Student: The target is a Por secretion system C-terminal sorting domain-containing protein from Neolewinella agarilytica, possibly just one domain of it. Its sequence is: MVNINFTAEASGEAVLSLTDMMGRTISQRSLQVTEGLQTQTVDLSNTASGAYLLRVNVDGRQMVKRIVRQ

The binder is a nanobody, numbered sequentially rather than by an antibody scheme, and it starts as: QVQLQESGGGTVQPGGSLKLSCSAAPERTFGIEVMGWFRQAPGQEREFVAGIDLSVGETYYADSVKGRFTISRDNAMNAVYLQMNSVKAEDTAVYYCAAVDVSRVSNSSDLYAYWGQGTQVTVSS

Here is the predicted structure of the unmutated complex.
């Protein structure tokens, strides 16, 4: 499990999509968030070590985080 | 706003070599942490070719190019390169540079936020 931080610009449904560098979706989940700093966990137990990208979409606004699995 | 510019495309014989360059302009913005190359042949979907994590330098390759292509970056991190060796006819495509920006929020669902206009590589005898 890896903790990630992001700032939601508004309250709403967040969709978290874990992808490889090619953009292939490995996993996806949705949750409700409030505006402001969010800390969420991402399960990387079924992935090889290396870097991955997390897409965080809140109400059509997207940001991307880089995650490293050791 | 980051602009990506590819160069180095052209015609190369099978088995030959070609080096593509991509520069960010103006200067590299904070938050660009991954850059990569994609390609698209006529009538085909765009496909990933190679990527590099700019923080630690880790590289990633599509199976179709592994062992033949090498992605790299300059020390100032203003540019990335794709060294294409042992090229094949199937490598003929428009090659696009792309970048992931982890510092911004956008209306786009695209993972790679910035794209160049592309550079043509043609492998022919």
């Amino acid at each position: 499990m890896v903790n990630i931080n992001f700032t939601a610009e508004a309250s709403g449904e967040a969709v978290l999509s874990l992808t490889d560098m090619m953009g292939r979706t490995i996993s996806q989940r949705s949750l409700q968030v409030t505006e402001g700093l969010q800390t969420q966990t991402v399960d990387l137990s079924n992935t090889a070590s290396g870097a991955y990208l997390l897409r965080v979409n809140v109400d059509g606004r997207q940001m991307v985080k880089r995650i490293v699995r050791q | 706003q980051v602009q990506l510019q590819e160069s180095g495309g052209g015609t190369v014989q099978p088995g030959g070599s070609l080096k593509l360059s991509c520069s960010a302009a103006p200067e590299r913005t904070f938050g660009i942490e991954v850059m990569g190359w994609f390609r698209q042949a006529p009538g085909q979907e765009r496909e990933f070719v190679a990527g590099i994590d700019l923080s630690v330098g880790e590289t990633y390759y599509a199976d179709s190019v592994k062992g033949r292509f090498t992605i790299s970056r300059d020390n100032a991190m203003n540019a990335v390169y794709l060294q294409m060796n042992s090229v094949k006819a199937e490598d003929t495509a428009v090659y696009y540079c792309a970048a992931v920006d982890v510092s911004r929020v956008s209306n786009s669902s695209d993972l790679y936020a910035y794209w160049g206009q592309g550079t043509q590589v043609t492998v022919s005898s």

Where does it sit?

Tutor: On a site made mostly of strands, where the target's hydrophobic L53 and V64 lie among its arginines R55, R61 and R66. A target loop adds M21 and M22. The binder's CDR3 runs along target residues 61 to 65, while CDR1, CDR2 and framework residue F48 meet the methionines. All structures and effects on binding here are computed, not measured.

Student: What happens with the binder mutations E58W and S109Q?

Tutor: Predicted binding is greatly improved, and this mutant becomes the parent, the design that further mutations are made on. In CDR2, E58 only grazes the target's G50 and A51, whereas tryptophan packs against both and S49. Such small residues plausibly leave room for a broad ring. In CDR3, Q109 keeps the backbone hydrogen bond to target R55 and adds a hydrogen bond to target N57. This mutant alone cannot divide the credit.

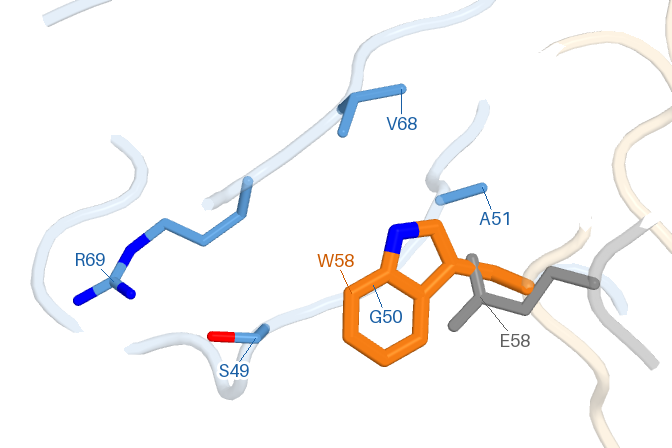
E58W beside target S49, G50, A51, V68 and R69, with the old side chain gray, the new one orange and target residues blue. In every panel, a dashed line is a polar contact in that particular model; the text counts only contacts that most of the models share.

Student: And L111D, in CDR3?

Tutor: It is predicted to be very harmful, so the parent stays. Leucine lies against the target's L53, R55 and V64, and with aspartate the binder cannot be placed reliably. Burying a charge on that largely hydrophobic patch probably costs more than the nearby arginine can repay.

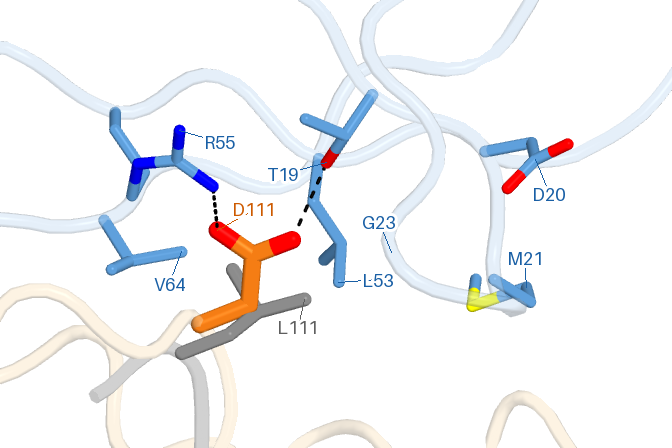
L111D among target residues including L53, R55 and V64.

Student: What does Y60R do in CDR2?

Tutor: It is predicted to stabilize the complex and is carried forward. Tyrosine rests on target M21. Arginine keeps that contact, reaches target M22 and forms a salt bridge with target D20. Its long stem and charged tip seem to suit this loop, despite the like charge of target R24 nearby.

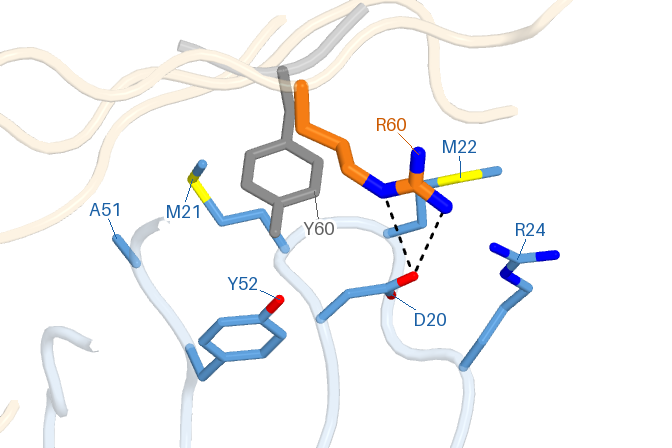
Y60R with target residues including D20, M21, M22 and R24.

Student: How about S55R with V56G, also in CDR2?

Tutor: The pair is predicted to be helpful, and both join the parent. S55 hardly reaches target R66, while arginine packs against it, although that brings two positive charges together. V56 brushes target R66 and V68, and glycine brushes only R66. Elsewhere, binder V34 gains contact with target L53, but binder E33 loses its salt bridge to R66 and binder V102 leaves target K65. These mixed changes offer no clear explanation.

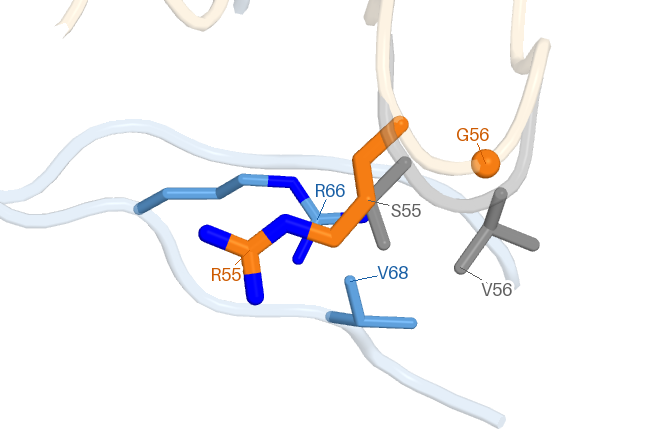
S55R and V56G near target R66 and V68.

Student: Suppose R55S restores the serine, alongside V105T.

Tutor: Predicted binding is about unchanged, and the parent is kept. Serine gives up the packing on target R66. In CDR3, V105 touches target R61 and M63; threonine adds target E9 and Q62, plus a backbone hydrogen bond to R61. Either the binder's R55 matters little or the two mutations offset each other.

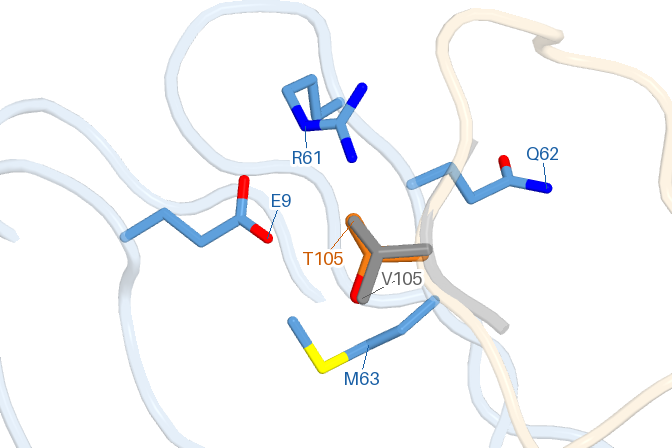
V105T with target E9, R61, Q62 and M63.

Student: What about E33W in CDR1, together with R60Y?

Tutor: That mutant is far inferior by the score and is dropped. In the parent, E33 lies against target R66, and R60 now packs only against target M21. The mutant has no dependable pose to inspect. Tyrosine at 60 is compatible with the starting pose, so I suspect the bulky tryptophan beside R66, though it isn't tested alone.

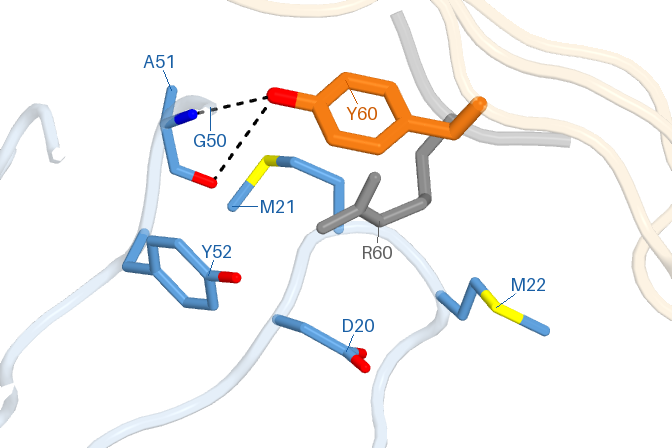
R60Y with target residues including D20, M21, M22 and A51.

Student: How do T59L and Y112M fare?

Tutor: They are predicted to destabilize the complex severely, and neither is kept. T59 in CDR2 has only a glancing contact with target M21, whereas Y112 in CDR3 hydrogen-bonds to that residue's backbone. Methionine lacks tyrosine's hydroxyl, which may explain the loss, but the mutant's placement is too uncertain to tell, and T59L could contribute.

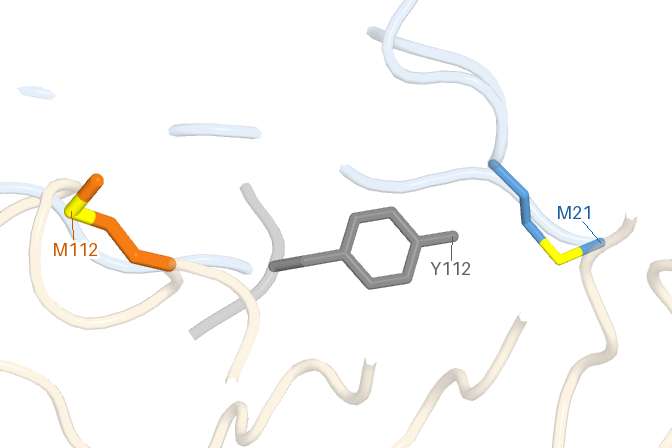
Y112M near target M21, with the mutant laid onto the parent's pose.

Student: What if Q109S goes in alone?

Tutor: It is predicted to be harmless, with no real gain, so Q109 stays. Serine retains the backbone hydrogen bond to target R55 but loses glutamine's bonds to target N57 and the backbone of G60. Those bonds appear dispensable, which points to E58W as the main source of the first mutant's gain.

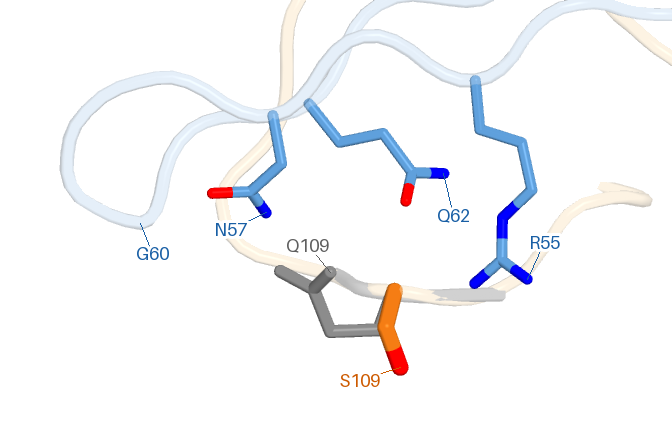
Q109S with target R55, N57, G60 and Q62.

Student: And R60I with S106Q?

Tutor: Predicted binding holds roughly level, and the parent stands. Where R60 contacts target M21, isoleucine packs against D20, M21 and M22, so a positive charge seems unnecessary here. In CDR3, both serine and glutamine at 106 make a hydrogen bond with target Q62. It joins backbone to backbone, which may be why the side chain can vary.

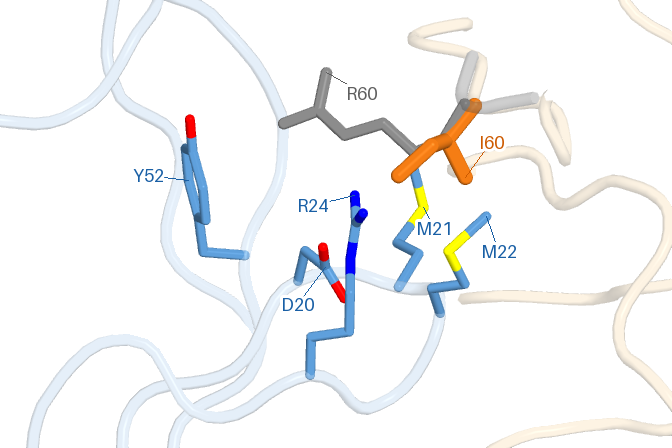
R60I beside target D20, M21, M22, R24 and Y52.

Student: What comes of G56W and S108L?

Tutor: Predicted binding is reduced, so both are set aside. Like glycine, W56 only skims target R66, and it also brushes target Q70. Position 108 in CDR3 scarcely meets target Q62 with either side chain. Binder V34 loses its contact with target L53. The added bulk finds no substantial packing, but the contacts don't show why it hurts.

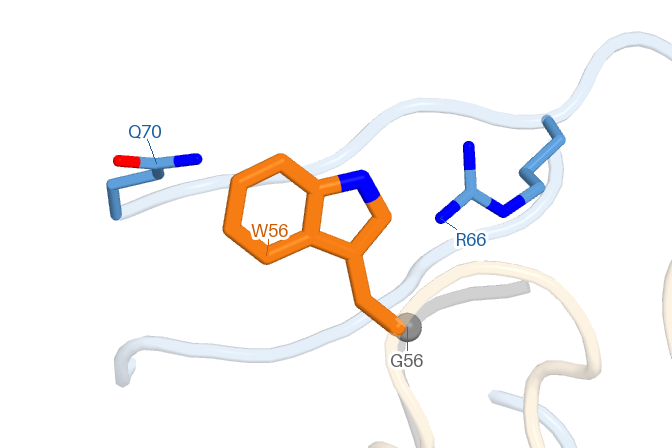
G56W near target R66 and Q70.

Student: How does W58I with V105W compare?

Tutor: It is about equal by the score and doesn't replace the parent. I58 keeps target G50 and A51, trading S49 for V68. W105 extends beyond the target's R61 and M63 to its F6, E9, V56, V58 and Q62, and adds hydrogen bonds to R61 and the backbone of T7. A gain there might mask a loss at binder position 58, or the extra contacts may be worth little.

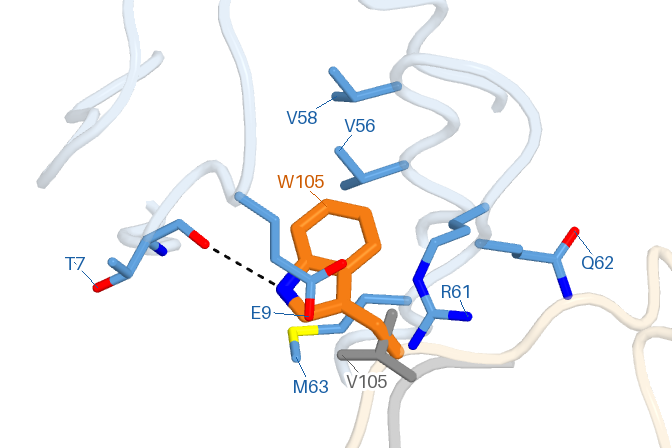
V105W with target T7, E9, V56, V58, R61, Q62 and M63.

Student: What about R55Y and D110L?

Tutor: Together they are predicted to be harmless, but neither is adopted. Tyrosine packs against target R66 as arginine does, and removing the like charge brings no evident net benefit. In CDR3, leucine preserves the hydrogen bond from the backbone of 110 to target Q62, suggesting that aspartate's charge isn't needed.

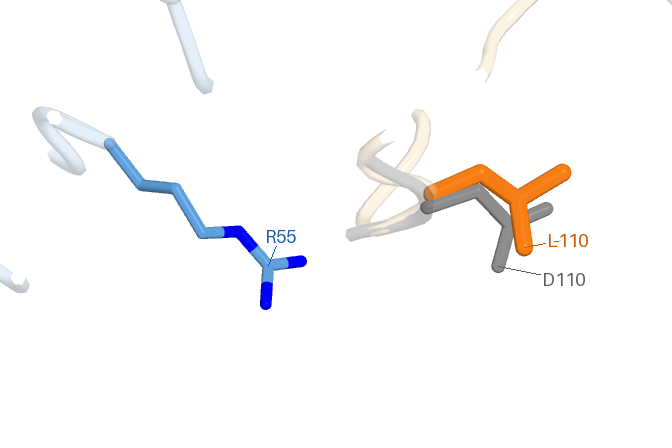
D110L beside target R55.

Student: And V100F with L111N, both in CDR3?

Tutor: Predicted binding is sharply reduced, and the parent remains. V100 and L111 both cover the target's L53 and V64. In the mutant the binder shifts: F100 meets target T19, G23 and L53, while N111 hydrogen-bonds to target G23, T25 and R55. Neither covers V64, and binder W58 slips off target S49 and G50. The new polar bonds apparently cannot replace the hydrophobic fit, though either mutation could drive the shift.

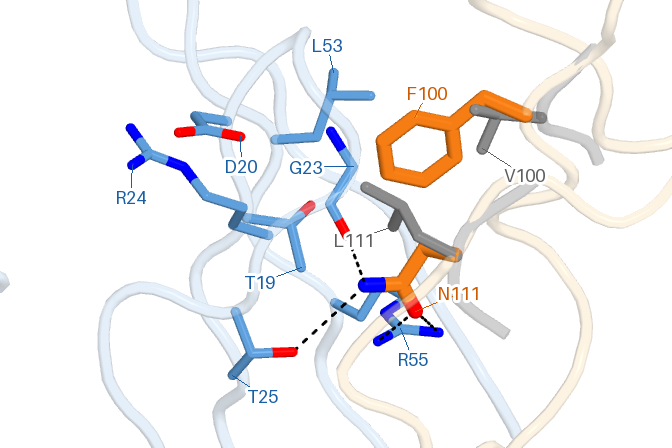
V100F and L111N with target residues including T19, G23, T25, L53 and R55, the old binder laid onto the new pose.

Student: What is the effect of D110Q with Y112W?

Tutor: The pair is predicted to be harmful and is not kept. Q110 maintains the backbone hydrogen bond to target Q62. W112, however, loses tyrosine's bond to the backbone of target M21 and makes only faint contact there. Since position 110 seems to accept leucine, Y112W is the likelier cause.

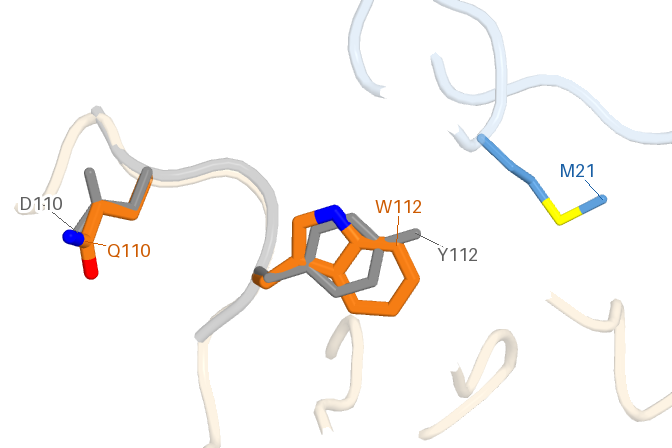
D110Q and Y112W with target M21.

Student: What if D110Q is paired with E33Q?

Tutor: Predicted binding is essentially unchanged, leaving the parent in place. Q33 lies against target R66 as glutamate does, and the backbone of 110 still bonds to target Q62. Neither negative charge looks essential, which strengthens the case against Y112W. Binder V34 loses target L53 here too, so that contact is a poor guide to outcome.

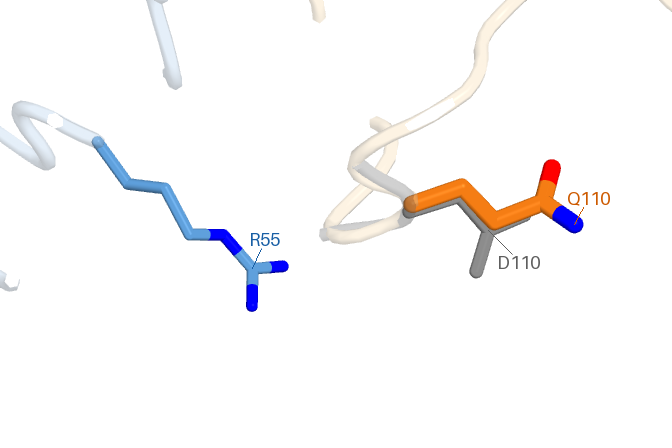
D110Q beside target R55.

Student: How about W58E with R60Y?

Tutor: Restoring these starting residues is predicted to destabilize the complex, so the parent is retained. Glutamate only grazes target G50 and A51, giving up tryptophan's packing across S49 to A51. Y60 keeps target M21 and adds a hydrogen bond to the backbone of A51, evidently without making up the difference. This fits the earlier gains, although each mutation's share is unknown.

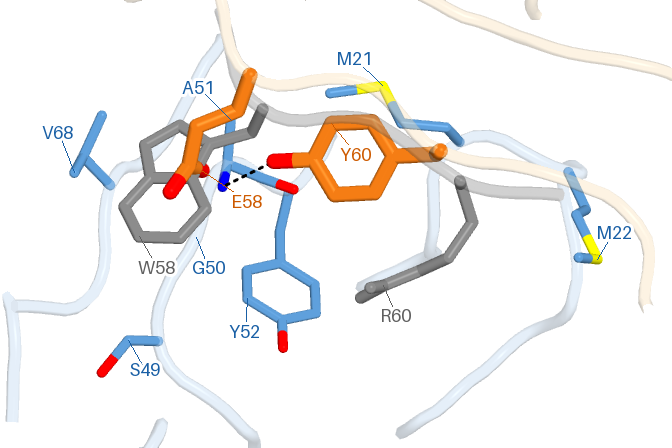
W58E and R60Y with target residues including M21, M22, S49, G50 and A51.

Student: Which design ranks highest overall?

Tutor: The current parent, with S55R, V56G, E58W, Y60R and S109Q. Its predicted binding is far better than the start's, and its interface is modelled with confidence. Its sequence is: QVQLQESGGGTVQPGGSLKLSCSAAPERTFGIEVMGWFRQAPGQEREFVAGIDLRGGWTRYADSVKGRFTISRDNAMNAVYLQMNSVKAEDTAVYYCAAVDVSRVSNSQDLYAYWGQGTQVTVSS

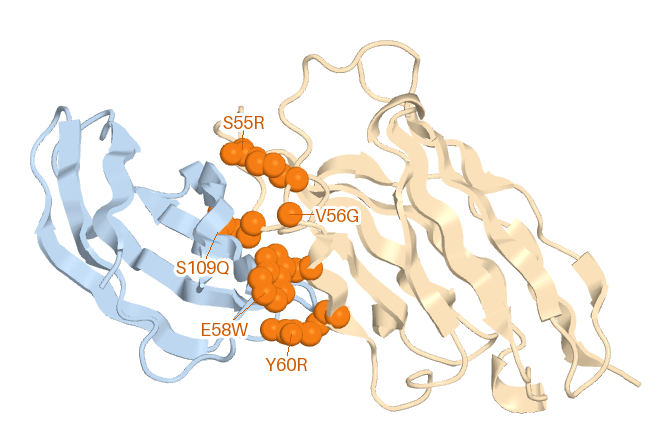
The whole final complex, with the target pale blue, the binder pale orange and side chains that differ from the start as orange spheres.

Student: So what does this target want from a binder?

Tutor: The predictions favor aliphatic side chains, the binder's V100 and L111, over the target's L53 and V64, with the clearest evidence for L111. They also favor tyrosine at 112, bonding to the backbone of target M21. In CDR2, they prefer a hydrophobic residue at 58, tryptophan or perhaps isoleucine, over target G50 and A51, and arginine or isoleucine at 60 against the methionine loop.

Binder positions 106, 109 and 110 hydrogen-bond through their backbones and tolerate the alternatives tried, and 55 and 105 also look permissive. Avoid a charged or polar residue at 111, replacing Y112, and glutamate at 58. Extra bulk at 33, 56, 59, 100 or 108 is also suspect, though the evidence there comes only from paired mutations.